The starting design was an 89-residue minibinder against a Comamonadaceae protein annotated as universal stress protein UspA and related nucleotide-binding protein.

Target sequence, possibly a single domain: MKWLIPVDGSELSIEAVAYALRMAQAGLACELVLVNVQEPATFYELVTLHDAEAIERLAQAAGQDMLAAALERVQAAGLPCSTHVRMGEPVALLLEVLEEEGCEGVIMGSHGRGLIGRTLLGSVSQQMLQHAPVPVTFVKPAPAPEAD

Starting binder: DDDDDEIKKIVKKYIKANENGEKIDDFKPEKLSNGEVIISALDLNGKLKLILESKFAIFILKDMTEEQLVKVLIELYRAIKKILKKEKQ

Here is the predicted structure of the unmutated complex.
Amino acid sequence: MKWLIPVDGSELSIEAVAYALRMAQAGLACELVLVNVQEPATFYELVTLHDAEAIERLAQAAGQDMLAAALERVQAAGLPCSTHVRMGEPVALLLEVLEEEGCEGVIMGSHGRGLIGRTLLGSVSQQMLQHAPVPVTFVKPAPAPEAD
Amino acid sequence: DDDDDEIKKIVKKYIKANENGEKIDDFKPEKLSNGEVIISALDLNGKLKLILESKFAIFILKDMTEEQLVKVLIELYRAIKKILKKEKQ
């Protein structure tokens, strides 16, 4: 099963990769496509830098850095993996990569802890659920830490 | 086996209800025999989505035939059981 996983360096995106690795260890045949989508340059960056090539290089470097740890974990687990760094609107770019790579599913983090319809999803997660032509899996956030 | 048959019955129930135009959202979630995994369904604009929920993740399956849904749900459930077993060791 070929899974697309958006990776933005957040704990939820790291948990999504970890979940995919646990599914593979449980015997699911898995190939992973890791995608980082860098936000378009802010107004302040455009005004300050005046250099679109520099902005793109910074975005590529940041995206590659965010993917590096996840890629190492996937490779250490022995799974087939490819990576993409894109800059722009997240939903359109994720759907583009999903089609290009022929992914059969998407794994994303979820902000909510409830059943469907009561889960608080971010705007990207909601749009991926609505528009992706493949199954979407939401990884639940970790339980609240124990207070001592 | 018994888990496979349980999943087949649940999928058939939801598919039939959707074909009959019943309100899927009013159906109670089905807890599987292990007590740790729940199957439910959602009707979004007339499109049926089957949901497999575990302690770690929610799988949302859409645009699949009954046969595809049964096959995928059985595979997912078996993997989830192995994960849950390892978590207890």

The binder's fourth strand paired with a target strand, its Ile58 and Ile60 forming backbone hydrogen bonds with target Phe138 and Val136. Alongside, its second helix lay against the target helix bearing Arg22, Met23 and Ala26. All structures and binding effects described here are computed estimates that experiments would have to confirm.

The first candidate, p.Lys62Arg, changed a loop lysine that hydrogen-bonded to the backbone of target Leu129 and Ala132. Predicted binding was weaker than for the parent, the best design so far. The candidate could not be placed reliably on the target, so the cause was unclear, but keeping the positive charge was not enough in this background.

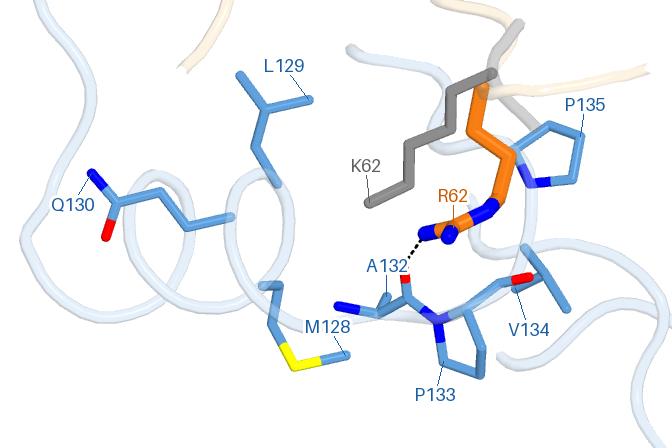
Binder p.Lys62Arg, with the old side chain gray, the new one orange, and target residues including Leu129 and Ala132 blue. Only one of the repeated predictions is pictured each time, with dashes for its possible hydrogen bonds; a bond that most other predictions lack is treated as absent in the text.

In the second helix, p.Ala79Ile enlarged an alanine that rested against target Met23. This weakened predicted binding, and no dependable complex emerged. A bulky, β-branched residue may have crowded the gap between the helices or suited the binder's helix less well.

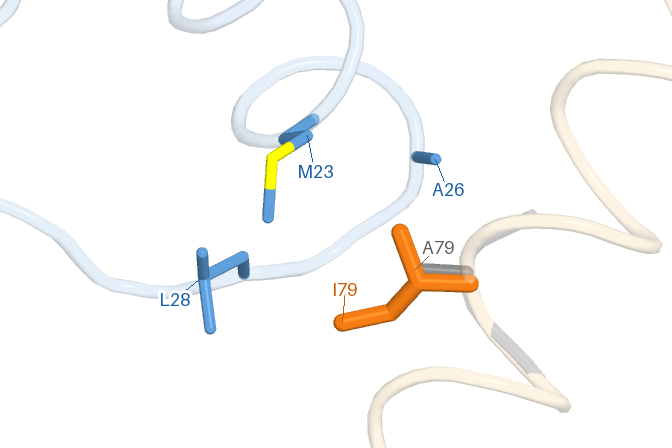
Binder p.Ala79Ile beside target Met23, Ala26 and Leu28.

The mutation p.Phe59Met replaced a ring on the fourth strand that touched target Tyr19, Met23 and Thr137. The candidate was predicted to bind more weakly. Its placement was uncertain, though a flexible methionine plausibly filled that space less well than a broad, rigid ring.

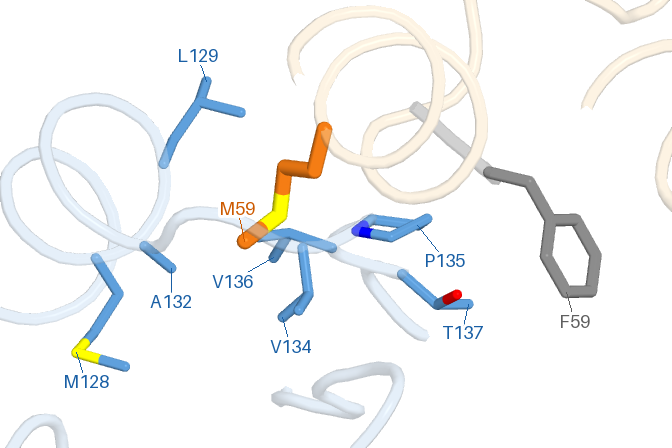
Binder p.Phe59Met, overlaid on the parent's pose, near target Pro135, Val136 and Thr137.

On the third strand, p.Glu53Gln neutralized a glutamate that lay against target Lys140 and formed a salt bridge with it. Weaker predicted binding followed, without a well-defined binding mode. Because glutamine is nearly the same size, the lost charge was the likely cause.

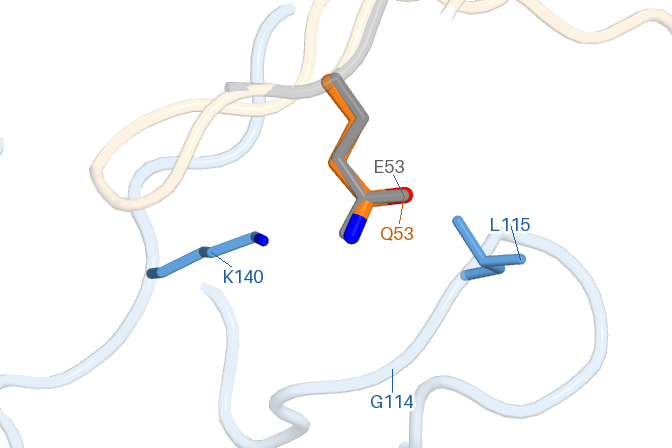
Binder p.Glu53Gln, overlaid on the parent's pose, with target Gly114, Leu115 and Lys140.

The candidate p.Leu42Thr altered a second-strand leucine that had no consistent contact with the target. Predicted binding came out weaker, and the starting design remained the parent. The modelled complex was unreliable, and the contacts offered no explanation.

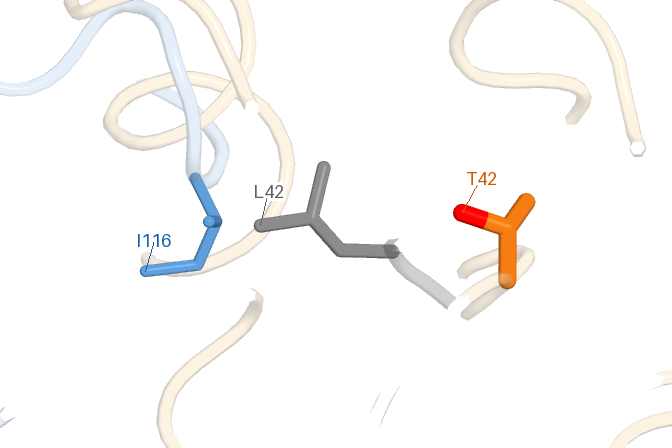
Binder p.Leu42Thr, overlaid on the parent's pose, near target Ile116.

Back in the second helix, p.Ile83Met replaced an isoleucine touching target Arg22, Met23 and Ala26. Predicted binding was stronger, and this candidate became the parent. The methionine kept target Arg22 and Met23 and reached Tyr19 in place of Ala26. Elsewhere, binder Lys62 gained contact with target Val134 but lost its hydrogen bond to Leu129, and binder Phe59 left target Met23. A hydrophobic side chain without β-branching probably sat more comfortably in the helix and adapted better to the opposing surface.

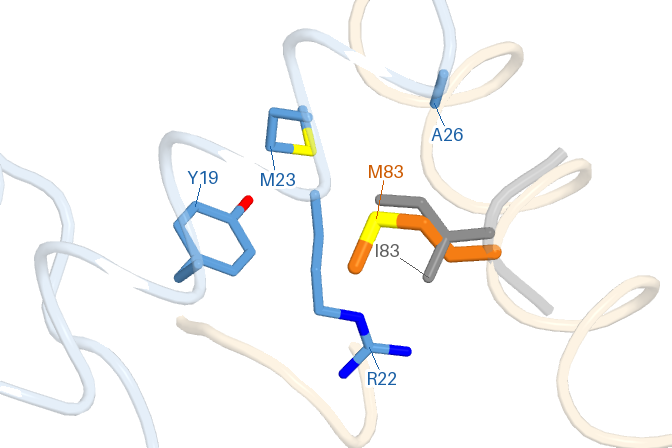
Binder p.Ile83Met among target Tyr19, Arg22, Met23 and Ala26.

On this new parent, p.Glu53Gln was tried again, with the glutamate now touching target Gly114 as well as bridging to Lys140. Predicted binding was far weaker. The glutamine variant had no trustworthy placement, which again suggested that the charge pair helped locate the binder.

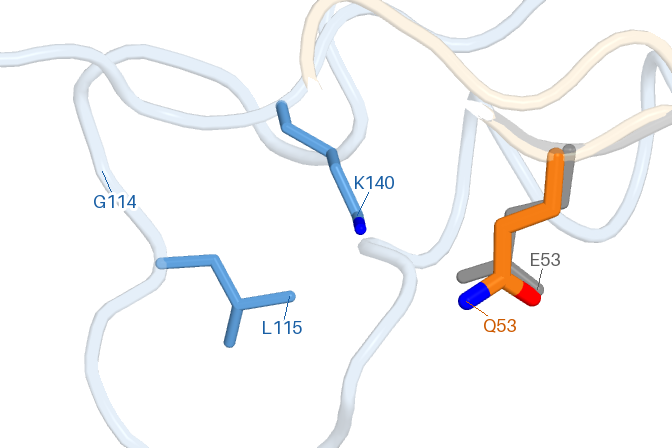
Binder p.Glu53Gln next to target Gly114, Leu115 and Lys140.

The mutation p.Leu48Pro changed a third-strand leucine that made no lasting contact with the target. Predicted binding became far stronger, and the proline was carried forward with Met83. It made no steady target contact either, although binder Lys62 regained its hydrogen bond to the backbone of target Leu129. Proline restricts the backbone and may have favored a binding-ready shape, but the contacts alone did not explain so large an effect.

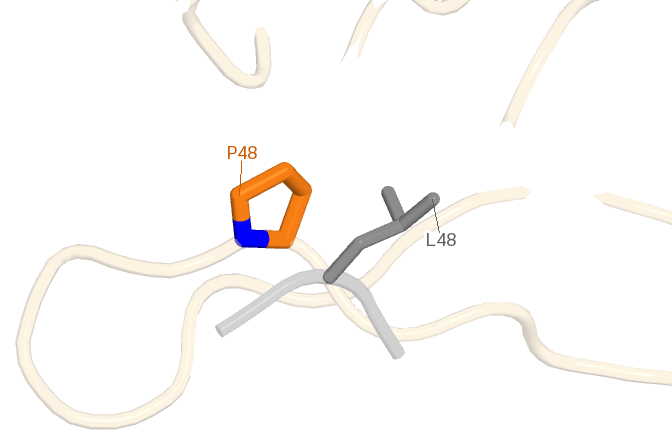
Binder p.Leu48Pro, with no target residue close enough to be drawn.

Next, p.Glu53Asp shortened the acidic side chain that, in this parent, touched target Leu115 and formed the salt bridge with Lys140. The result was far weaker predicted binding, with the binder's position left unresolved. Taken with the glutamine results, this suggested that the site needed glutamate's reach as well as its charge. Aspartate's poorer fit to strands may also have contributed.

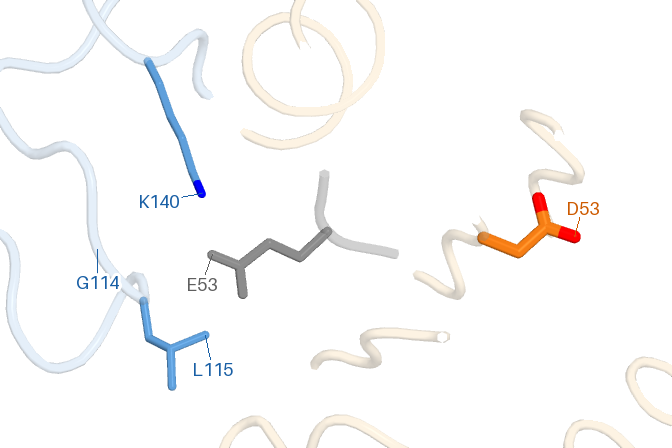
Binder p.Glu53Asp, overlaid on the parent's pose, with target Gly114, Leu115 and Lys140.

The candidate p.Leu76Gln put a polar residue in the second helix, where leucine only grazed target Met23 and Leu28. It was predicted to bind more strongly and became the parent. The glutamine brushed those same residues along with target Trp3 and Tyr19, while binder Phe59 lost contact with target Thr137 and binder Leu61 with target Pro135. An amide may have suited a loosely packed, partly solvated site, though such faint contacts left the reason open.

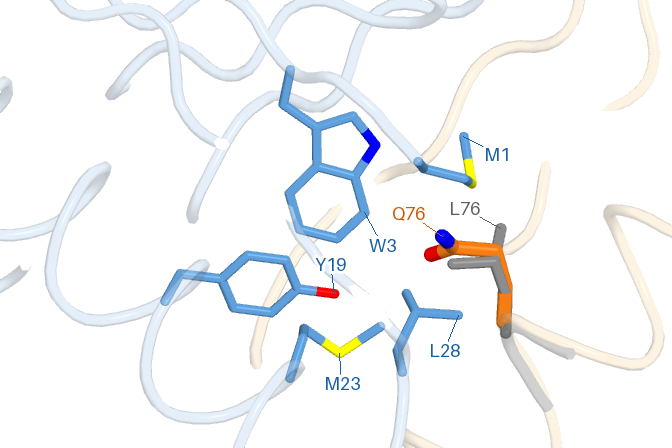
Binder p.Leu76Gln near target Trp3, Tyr19, Met23 and Leu28.

On the fourth strand, p.Ala57Ser added a hydroxyl to an alanine lying against target Tyr19. Predicted binding was essentially unchanged, so the alanine stayed. Serine kept the contact and added a hydrogen bond to that tyrosine, whose benefit may have been offset by the cost of removing water from the hydroxyl.

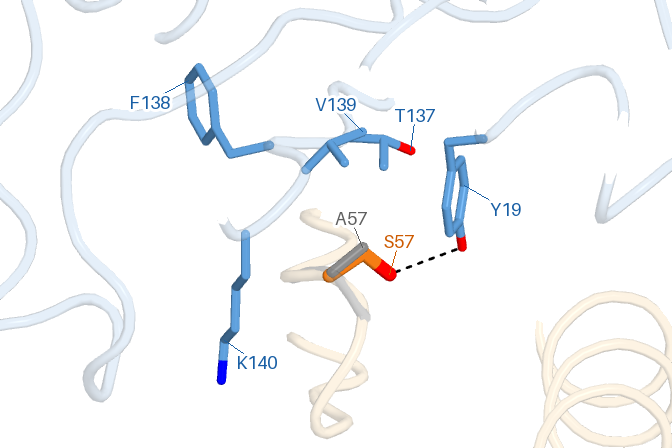
Binder p.Ala57Ser with target Tyr19 and Thr137 through Lys140.

The mutation p.Lys62Arg then returned, at a lysine that now touched target Leu129, Pro133 and Val134 and hydrogen-bonded to the backbone of Leu129 and Ala132. This time predicted binding stayed about level, and the parent was retained. Arginine kept those hydrogen bonds, added another to the backbone of target Val134, and lay along Pro133, Val134 and Pro135. The extra bond brought no evident gain, and the contrast with the first candidate suggested that tolerance for arginine depended on the rest of the binder.

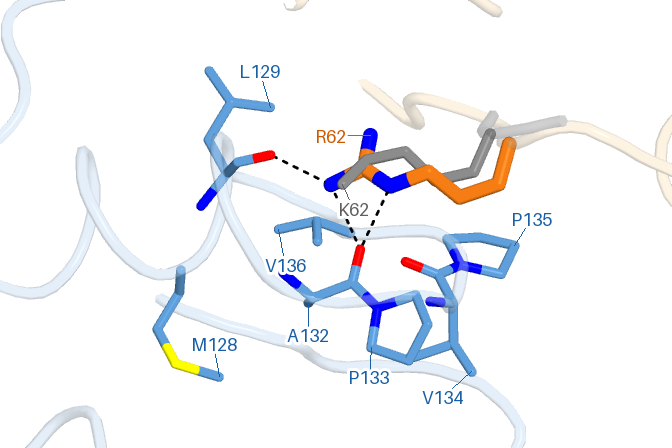
Binder p.Lys62Arg beside target Leu129 and Ala132 through Pro135.

With p.Met83Leu, the helix methionine touching target Tyr19, Arg22 and Met23 became a leucine. There was little change in predicted binding, and methionine was kept. Leucine contacted target Arg22, Met23 and Ala26, just as the original isoleucine had. Reaching Tyr19 therefore seemed dispensable here, and the absence of β-branching, shared by leucine and methionine, was the likelier explanation for the earlier gain.

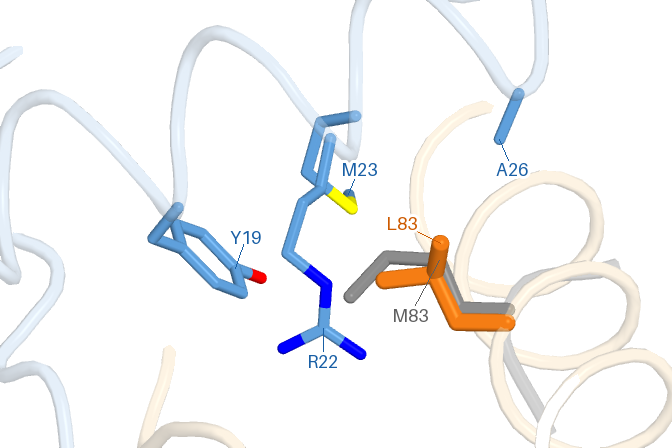
Binder p.Met83Leu among target Tyr19, Arg22, Met23 and Ala26.

In the loop before the fourth strand, p.Phe56Tyr modified a residue whose ring met target Tyr19 and Arg22 and whose backbone hydrogen-bonded to that of Lys140. Predicted binding was comparable to the parent's, and the mutation was not adopted. The tyrosine preserved the backbone bond and the Tyr19 contact but lost Arg22, while binder Phe59 picked up target Trp3. Either aromatic ring appeared adequate.

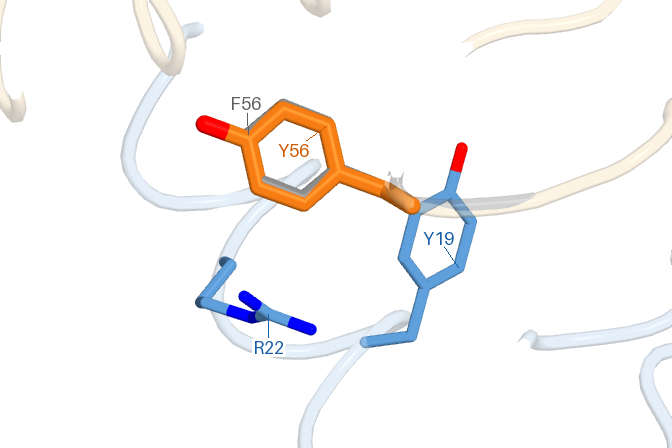
Binder p.Phe56Tyr next to target Tyr19 and Arg22.

The candidate p.Ser54Trp placed a large ring on the third strand, at a serine that made a backbone hydrogen bond with target Lys140. Binding was predicted to be far weaker. The hydrogen bond survived and the tryptophan reached target Tyr19, but binder Phe56 and Met83 both lost that tyrosine, and binder Lys62 lost target Pro133. The indole probably displaced neighbors that had fitted this surface better.

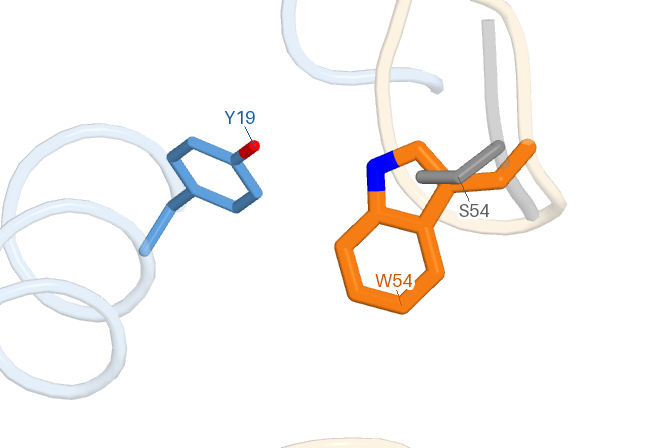
Binder p.Ser54Trp beside target Tyr19.

On the second strand, p.Leu42Lys introduced a charge at a leucine that by now rested against target Ile116. Predicted binding was much the same, and the parent stood. Lysine only skimmed target Leu115 and Ile116, so close hydrophobic contact here seemed unnecessary. Its long aliphatic stem may have stood in for leucine better than threonine had, although the two were tried on different parents.

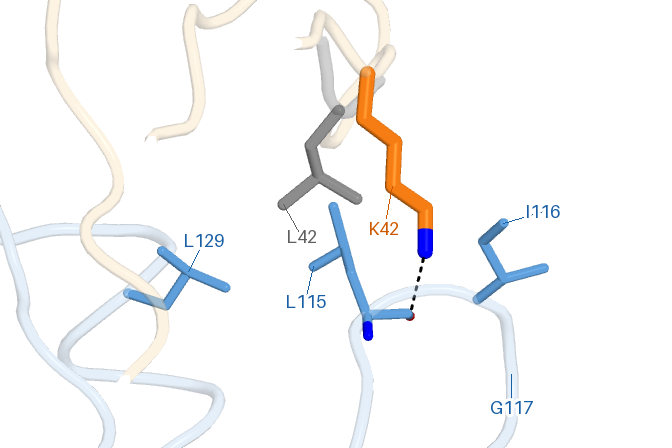
Binder p.Leu42Lys near target Leu115, Ile116, Gly117 and Leu129.

The best design overall carried p.Leu48Pro + p.Leu76Gln + p.Ile83Met, and its predicted binding was far stronger than that of the starting design, with a confidently modelled interface.

Final binder: DDDDDEIKKIVKKYIKANENGEKIDDFKPEKLSNGEVIISALDLNGKPKLILESKFAIFILKDMTEEQLVKVLIEQYRAIKKMLKKEKQ

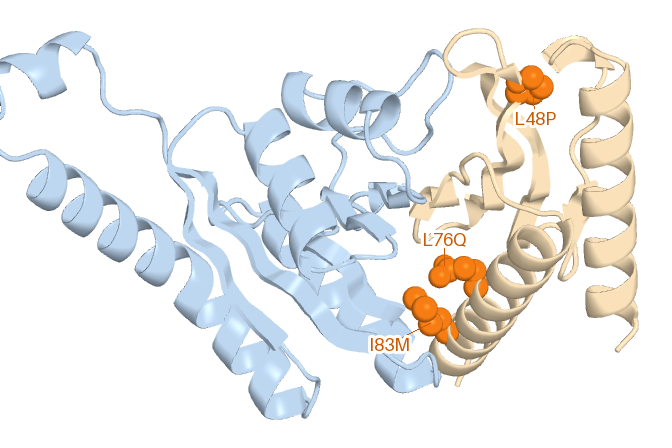
The final complex, with the target pale blue, the binder pale orange, and the side chains from p.Leu48Pro + p.Leu76Gln + p.Ile83Met as orange spheres.

The predictions favored a binder that paired its backbone with target Val136, Phe138 and Lys140, here through Ile60, Ile58, Phe56 and Ser54. At one end of this pairing, binder Glu53 offered target Lys140 a full-length acidic side chain. At the other, binder Lys62 donated hydrogen bonds to the backbone of target Leu129 and Ala132, a role arginine matched only in the later parent.

Against the target helix, the favored binder had an aromatic ring at 56 and a small residue at 57 facing Tyr19, alanine at 79 facing Met23, and methionine or leucine at 83. Binder Lys82 hydrogen-bonded to the backbone of target Ala26, and binder Glu87 formed a salt bridge with target Arg22, though neither was varied. The predictions also preferred binder Pro48 and Gln76 despite little or no direct contact, and phenylalanine over methionine at 59, whose target partner had shifted to Pro135 by the end. They argued against neutralizing or shortening Glu53, bulky replacements at 54 or 79, and threonine at 42, and they gave no clear reward for added hydrogen bonds at 57 or 62.